Interviewer: The starting design is an 81-residue minibinder against a RusA family crossover junction endodeoxyribonuclease from Clostridium botulinum.

Target: MKLEINGQELTHWETGKLIKRLPGMNDIVKESKKGRGCYQPYSKMKQYYQTIIYSKAVKLPGFNKVNITIDWYEPNAKRDIDNITAGSKFILDALVKASIIQDDSQKFVKALYHNIHIDKKNPRIEVTLKE

Starting binder: MRLSTPEGAEWVRELVRRVAREFGLEVPYTFEPPAPDDPDNYGLVVLYVNGRALPVMIKILDDPKDREEAAAQLRRALALQ

Structure prediction before any mutation:
């Protein structure tokens, strides 16, 4: 089963301008460090991207245990692999919220694979779930 | 204006209505207000258009340009349709 997130749907959480990719590790760390008490800006960033991904994920069937492969088609070669793949957090959280998987623990997600590609003309993210 | 207040929610309602009418639309939406003490005063609007959910993060501080920017963000979300 496959889920596609088109780069044209990926906008910046603060401005709404097109960025064609998910936030990476640097963005996540920066927003997480701003949090204090009831003010948690990383939670707003998560809601933003989970909203986009959730609307696609609800079309998938539920799985008990899965291998997940994420193919990242980046618009350029500027980001390091660890920065890119940190964005999987938004994907996994959306899959849990849509009840596609019960949670993202080792009990329900057997493996998480990442492949990095460059596709300037059609940047996108492809998520493949296999039992 | 604090988006966590009834006045803030009403302002968001009118903003969405006004911008959607520029596109000839009536757009269902949800609004999640910020915490009352959010220093960024961030509210999350989700527009529902053609079976899709379009998030828009609205930030209103003391800069009068913030209201214009909120409208611009809504226009960008609808224009991508």
């Amino acid at each position: 089963m496959k889920l596609e997130i088109n780069g044209q749907e990926l906008t910046h959480w603060e401005t709404g301008k097109l960025i064609k990719r998910l936030p990476g590790m640097n963005d996540i760390v920066k927003e997480s460090k701003k949090g204090r008490g009831c003010y948690q800006p990383y939670s707003k960033m998560k809601q933003y991207y989970q909203t986009i991904i959730y609307s696609k994920a609800v079309k998938l069937p539920g799985f008990n245990k899965v291998n997940i492969t994420i193919d990242w088609y980046e618009p350029n070669a500027k980001r390091d692999i660890d920065n890119i793949t940190a964005g999987s957090k938004f994907i996994l959280d959306a899959l849990v919220k849509a009840s596609i998987i019960q949670d993202d623990s080792q009990k329900f997600v057997k493996a998480l694979y990442h492949n990095i590609h460059i596709d300037k003309k059609n940047p996108r993210i492809e998520v493949t779930l296999k039992e | 204006m604090r988006l966590s207040t009834p006045e803030g929610a009403e302002w968001v309602r009118e903003l969405v209505r006004r911008v959607a009418r520029e596109f000839g639309l009536e757009v269902p939406y949800t609004f999640e207000p910020p915490a009352p003490d959010d220093p960024d005063n961030y509210g999350l609007v989700v527009l529902y258009v053609n079976g899709r959910a379009l998030p828009v993060m609205i930030k209103i501080l003391d800069d009068p340009k913030d209201r214009e920017e909120a409208a611009a963000q809504l226009r960008r979300a609808l224009a991508l349709q």

How does it sit?

Designer: Its three strands lie against the target helix bearing Lys44, Gln47, Tyr48, Thr51 and Ile52. A binder loop covers target Tyr39, and the binder's second helix meets the target loop from Glu14 to Lys17. Every structure and binding effect here comes from computer prediction, not laboratory measurement.

Interviewer: Binder loop residue Asp38 rests on target Tyr39. Assume D38K is introduced. Is binding predicted to drop?

Designer: Yes, and the candidate has no reliable placement. The added positive charge may be unwelcome near this lysine-rich surface.

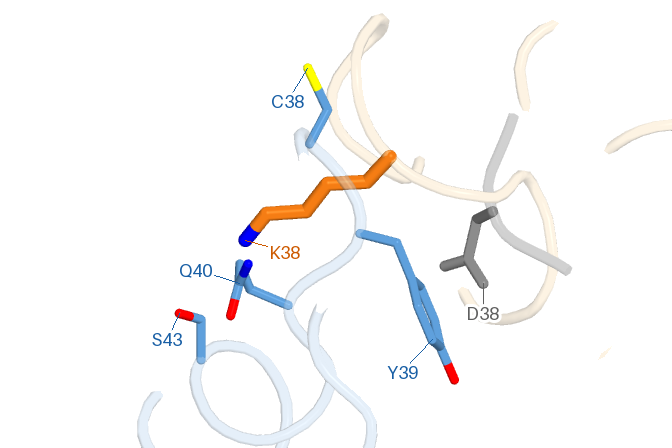
D38K, overlaid on the parent's pose near target Cys38 and Tyr39, with the old side chain gray, the new orange and target residues blue. Dashes in these pictures mark polar contacts in a single prediction; the discussion ignores those that don't recur across predictions.

Interviewer: Binder Ala35 grazes target Cys38, Met57 leans on target Lys44, and Gln73 touches target Thr15 and hydrogen-bonds to Glu14's backbone. Do A35N, M57L and Q73A help or harm?

Designer: They harm predicted binding greatly, leaving the pose uncertain. Alanine cannot make that side-chain hydrogen bond, but any of the three could be responsible.

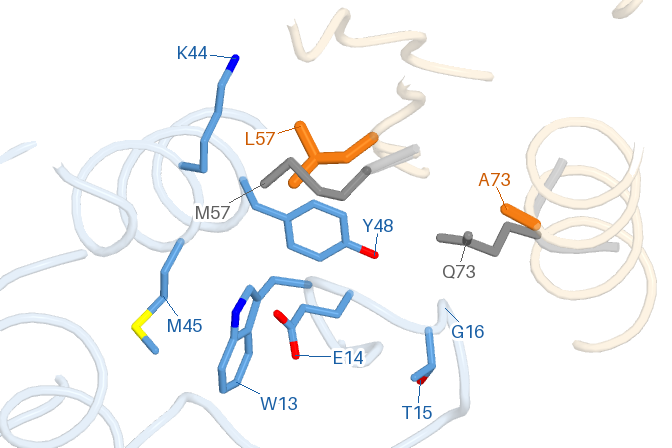
M57L and Q73A near target Glu14, Thr15 and Lys44.

Interviewer: What is the net effect of A35P, D40G and V56I? Binder Asp40 lies against target Tyr39 and hydrogen-bonds to it, while Ala35 and Val56 just brush target Cys38 and Tyr48.

Designer: A large predicted loss, with no dependable pose. Proline and glycine together might reshape the binder loop.

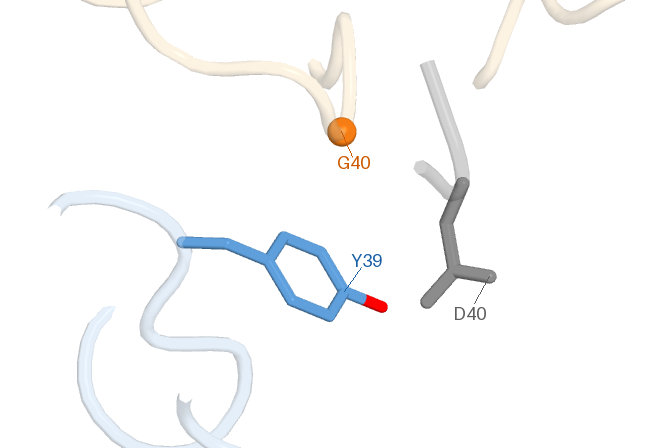
D40G beside target Tyr39.

Interviewer: Binder Glu32, on the first strand, salt-bridges target Lys44 and hydrogen-bonds to Gln47. Asp40 holds target Tyr39, and Ala53 skims target Thr51 and Ser55. Does binding rise after E32K, D40Y and A53N?

Designer: No, it falls steeply in the prediction, and the placement is unclear. Lysine facing lysine is a plausible cause, though not isolated.

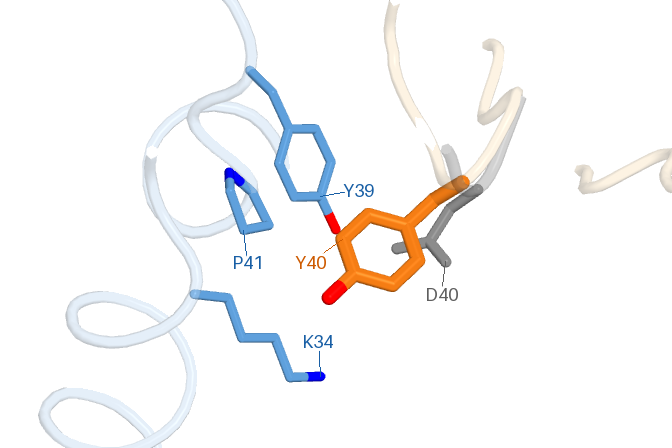
D40Y overlaid on the parent's pose near target Lys34, Tyr39 and Pro41.

Interviewer: Would D40S alone, changing that same partner of target Tyr39, be preferred over the parent sequence?

Designer: Yes, it is predicted to bind better and becomes the parent sequence. Ser40 still rests on the ring but lacks the hydrogen bond. That bond seems dispensable, though the contacts don't explain the gain.

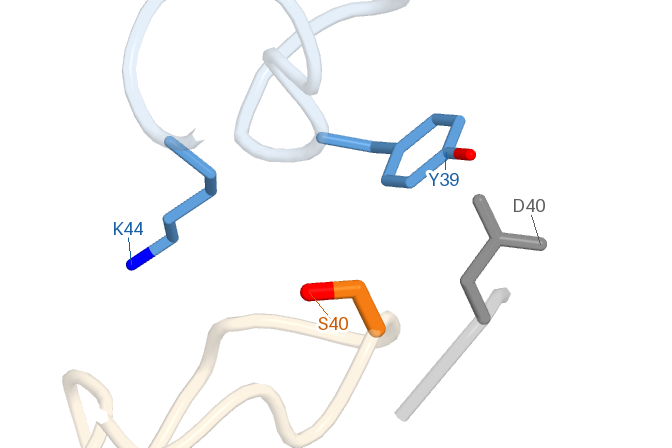
D40S near target Tyr39 and Lys44.

Interviewer: Binder Tyr42, on the second strand, touches target Trp13 and Lys44 and hydrogen-bonds to Glu14. Does Y42L gain or lose affinity?

Designer: It loses predicted affinity. Leu42 keeps only the Lys44 contact, suggesting that reaching across this site takes a larger side chain. Binder Gln73 also loses its hydrogen bond, and binder Arg52 comes close to the like-charged target Lys56.

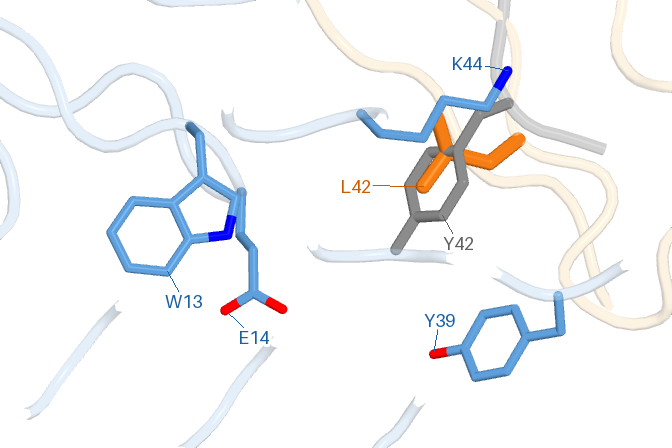
Y42L among target Trp13, Glu14, Tyr39 and Lys44.

Interviewer: Binder Ala53 grazes target Ser55. On the binder's second helix, Gln73 and Arg76 hydrogen-bond to the backbones of target Glu14 and Thr15, and Arg76 leans on Lys17. With A53V, Q73L and R76Q, is binding predicted to drop?

Designer: No, it is predicted to rise, and all three carry forward. Val53 nestles against target Ser55 and makes a backbone hydrogen bond to Glu9. Leu73 rests on target Thr15, while Gln76 bonds to the backbones of Thr15 and Gly16. A neutral amide may suit a loop bearing a lysine, but the credit is shared. The gain comes despite binder Tyr42 losing its hydrogen bond and Ser40 its ring contact.

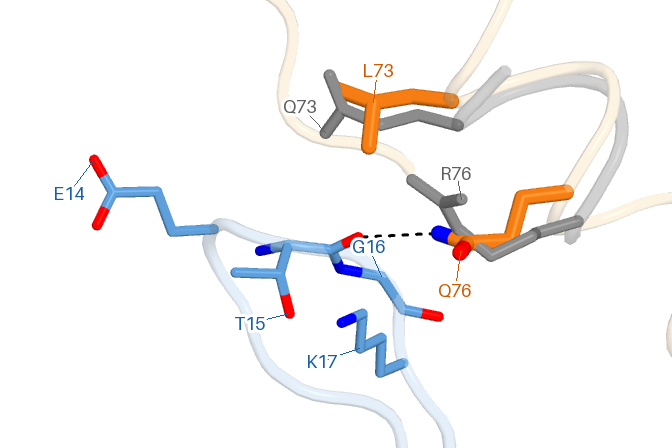
R76Q and Q73L along target Glu14 to Lys17.

Interviewer: Binder Glu32 now hydrogen-bonds to target Gln47. Tyr42 touches target Trp13, Tyr39 and Lys44, and Leu44 sits on target Gln47, Tyr48 and Thr51. Do E32I, Y42F and L44Y help or harm?

Designer: They harm modelled binding severely, and no trustworthy pose emerges. Isoleucine removes a polar contact, and tyrosine may crowd the target helix.

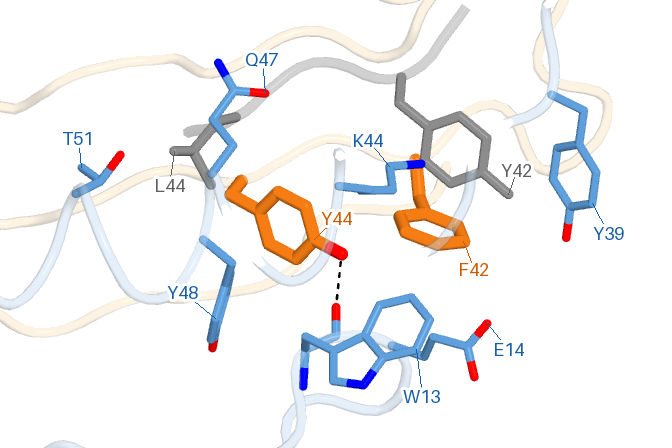
L44Y and Y42F near target Trp13, Lys44, Gln47, Tyr48 and Thr51.

Interviewer: What is the net effect of Y42L with V53K? Binder Tyr42 has those same partners, and Val53 contacts target Glu9 and Ser55.

Designer: A large computed loss, without a settled pose. Leu42 is already unfavorable alone in an earlier parent sequence, and Lys53 may add repulsion from target Lys56.

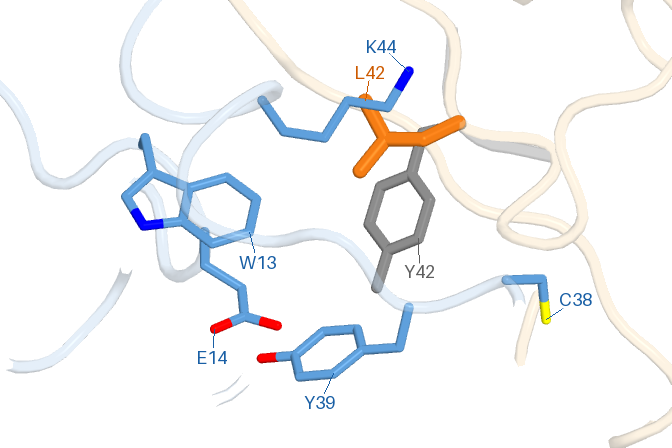
Y42L overlaid on the parent's pose near target Trp13, Tyr39 and Lys44.

Interviewer: Binder Val46, Val56 and Leu80 only skim the target, at Thr51, Tyr48, and Thr11 and Gly16 respectively. Does binding rise after V46I, V56T and L80A?

Designer: No, predicted binding falls sharply and the placement is doubtful. Such light contacts don't explain it. Perhaps these residues support the binder's own fold.

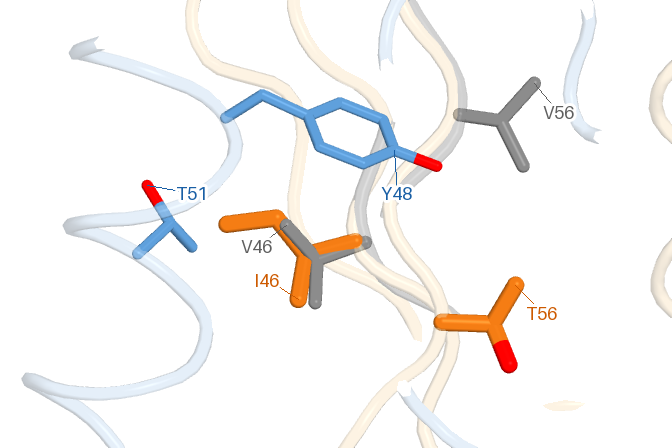
V46I and V56T overlaid on the parent's pose near target Tyr48 and Thr51.

Interviewer: Would E32D, V53A and L73Q be preferred? Binder Glu32 bonds to target Gln47, Val53 meets target Glu9 and Ser55, and Leu73 rests on target Thr15.

Designer: No, the parent sequence is predicted to bind far better. Asp32 keeps the Gln47 bond, and Gln73 regains the one to Glu14's backbone. But Ala53 loses the Glu9 bond and hardly reaches Ser55, while binder Leu44 leaves target Thr51. Contacts with target Tyr39 and Glu14 return elsewhere, so I infer that they matter less than a close fit along the target helix.

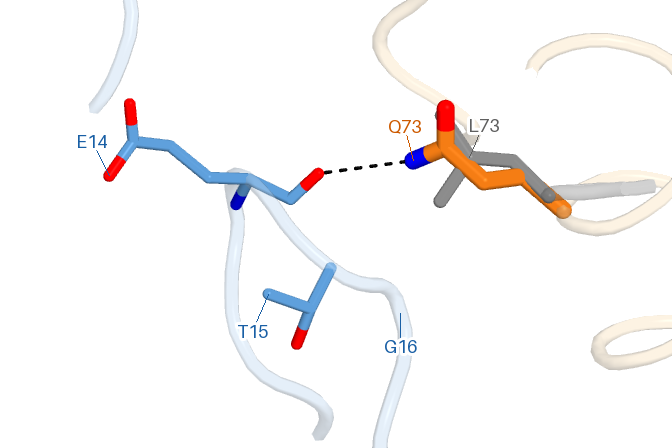
L73Q beside target Glu14, Thr15 and Gly16.

Interviewer: On the binder's second helix, Glu69 has no lasting target contact, and Leu80 brushes target Thr11 and Gly16. Does the candidate with E69R and L80R gain or lose affinity?

Designer: It gains predicted affinity and becomes the parent sequence. Arg80 hydrogen-bonds to target Gln8's backbone and lies against Leu18, plausibly because arginine combines reach with a hydrogen-donating tip. Binder Lys59 also gains a salt bridge to target Glu14. Arg69 still has no steady partner, though it could contribute indirectly.

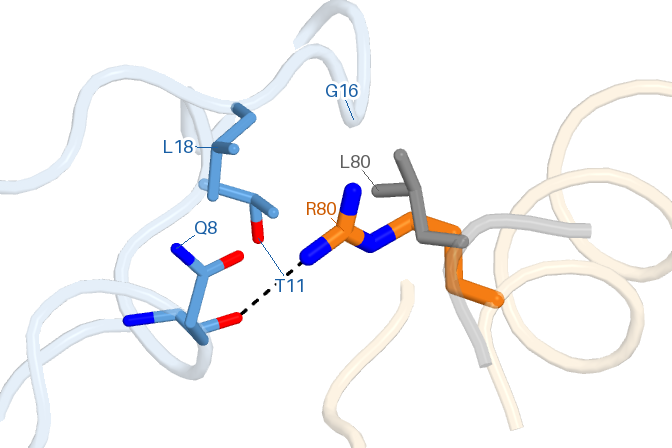
L80R among target Gln8, Thr11, Gly16 and Leu18.

Interviewer: Binder Glu32 bonds to target Gln47, Asp38 now salt-bridges target Lys44, and Val53 sits against target Ser55. Assume E32S, D38I and V53S. Is binding predicted to drop?

Designer: Yes, heavily, with no convincing pose. Removing two acids from beside a positive surface is a likely cause, and serine offers less packing than valine.

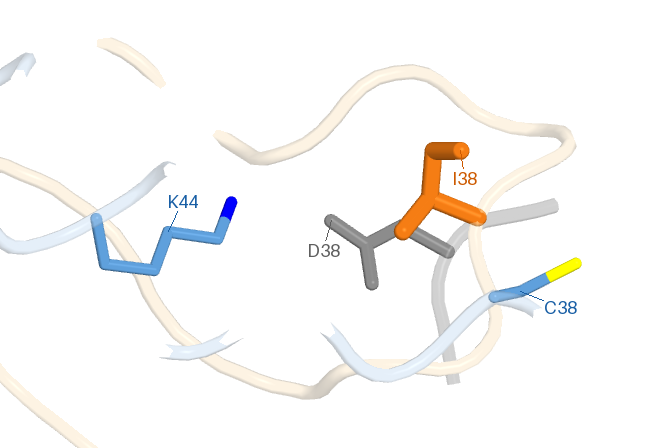
D38I overlaid on the parent's pose near target Cys38 and Lys44.

Interviewer: Binder Tyr42 touches target Trp13 and Lys44. On the third strand, Pro55 lies on target Tyr48 and Ile52, and Lys59 pairs with target Glu14. Do Y42W, P55A and K59R help or harm?

Designer: They help predicted binding and join the parent sequence. Trp42 spans target Trp13, Glu14 and Lys44. Ala55 keeps proline's packing and adds a backbone hydrogen bond to target Tyr48, plausibly because it has the amide hydrogen proline lacks. Arg59 gives up the salt bridge and only grazes target Tyr39. Elsewhere, binder Glu32 pairs with target Lys97, and Leu44 regains target Tyr48 and Thr51, while Leu73 leaves target Thr15. The larger ring and freed backbone may both contribute.

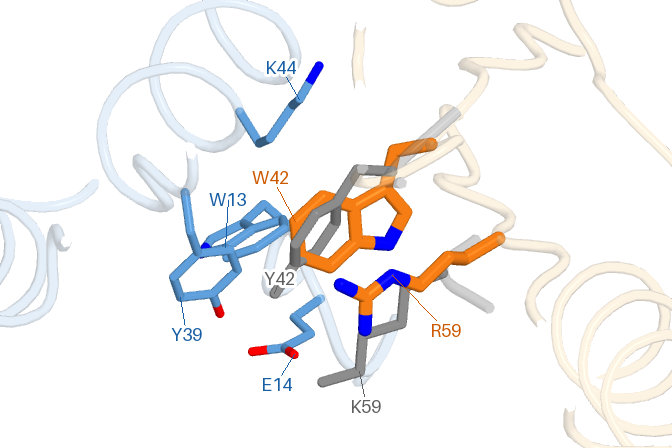
Y42W and K59R near target Trp13, Glu14, Tyr39 and Lys44.

Interviewer: What is the net effect of E32D, R59L and Q76K? Binder Glu32 holds target Thr51 and Lys97, Arg59 skims target Tyr39, and Gln76 bonds to the backbone of target Thr15 and Gly16.

Designer: A large predicted loss, with the pose unresolved. Aspartate may be too short for both partners, and lysine may fit that loop poorly, but neither is tested alone.

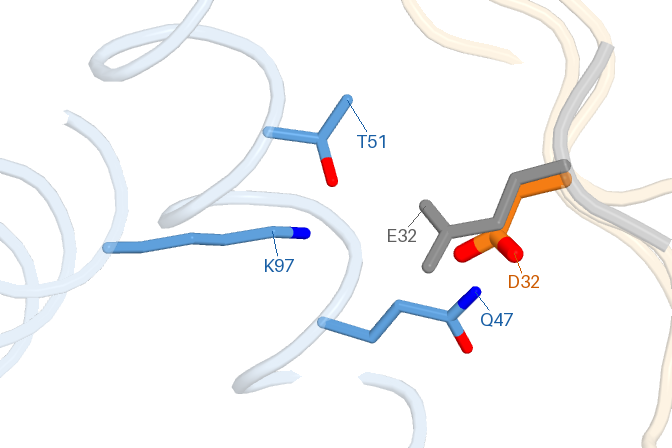
E32D overlaid on the parent's pose near target Gln47, Thr51 and Lys97.

Interviewer: Binder Arg52 lies against target Gln8 and Glu9, and Ala55 against target Tyr48 and Ile52. Does binding rise after R52Y and A55T?

Designer: No, it is predicted to fall. Tyr52 touches target Asn6 and Glu9, and Thr55 keeps alanine's contacts, but the binder's own Tyr48 loses its hydrogen bond and packing with target Ser55. That loss, or removing a positive charge beside target Glu9, may explain it.

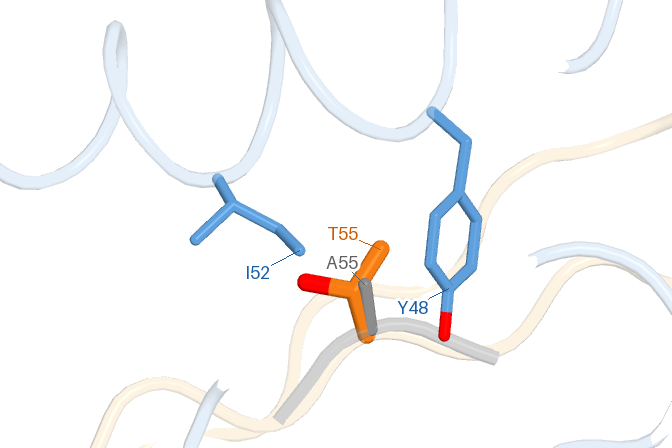
A55T beside target Tyr48 and Ile52.

Interviewer: Which design is best overall?

Designer: The one carrying D40S, Y42W, A53V, P55A, K59R, E69R, Q73L, R76Q and L80R. It has a confidently modelled interface and is predicted to bind far better than the start.

Final binder: MRLSTPEGAEWVRELVRRVAREFGLEVPYTFEPPAPDDPSNWGLVVLYVNGRVLAVMIRILDDPKDRERAAALLRQALARQ

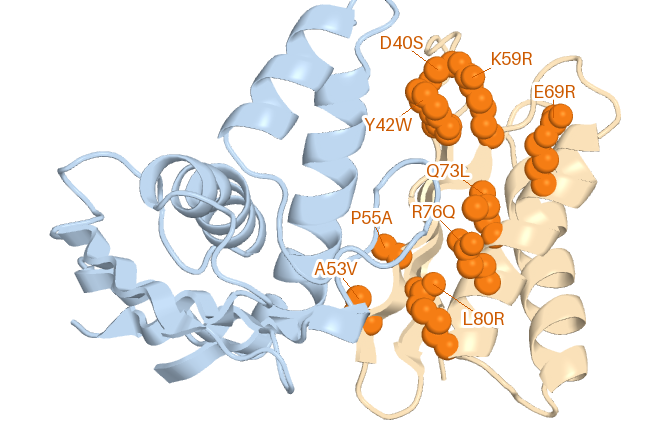
The final complex, with the target pale blue, the binder pale orange and side chains that differ from the start as orange spheres.

Interviewer: What does this target want from a binder?

Designer: The predictions favor strands fitted closely to the target helix from Lys44 to Ser55. On the binder, that means a large aromatic at 42, hydrophobic Leu44 and Met57, and compact Val53 and Ala55 with backbones available for hydrogen bonding. Binder Tyr48 and Arg52 extend the contact to target Ser55 and Glu9. Around the edges, the predictions favor binder acids Glu32 and Asp38 facing target Lys97 and Lys44, a small serine at 40, and hydrogen-bond donors at 76 and 80 for the backbone around target Gly16.

They disfavor lysine at binder position 38 and leucine at 42. Candidates that replace Glu32, or swap Val53 for something smaller or charged, also fare poorly. Only the lessons from D38K, D40S and Y42L rest on single mutations, so the others are more tentative.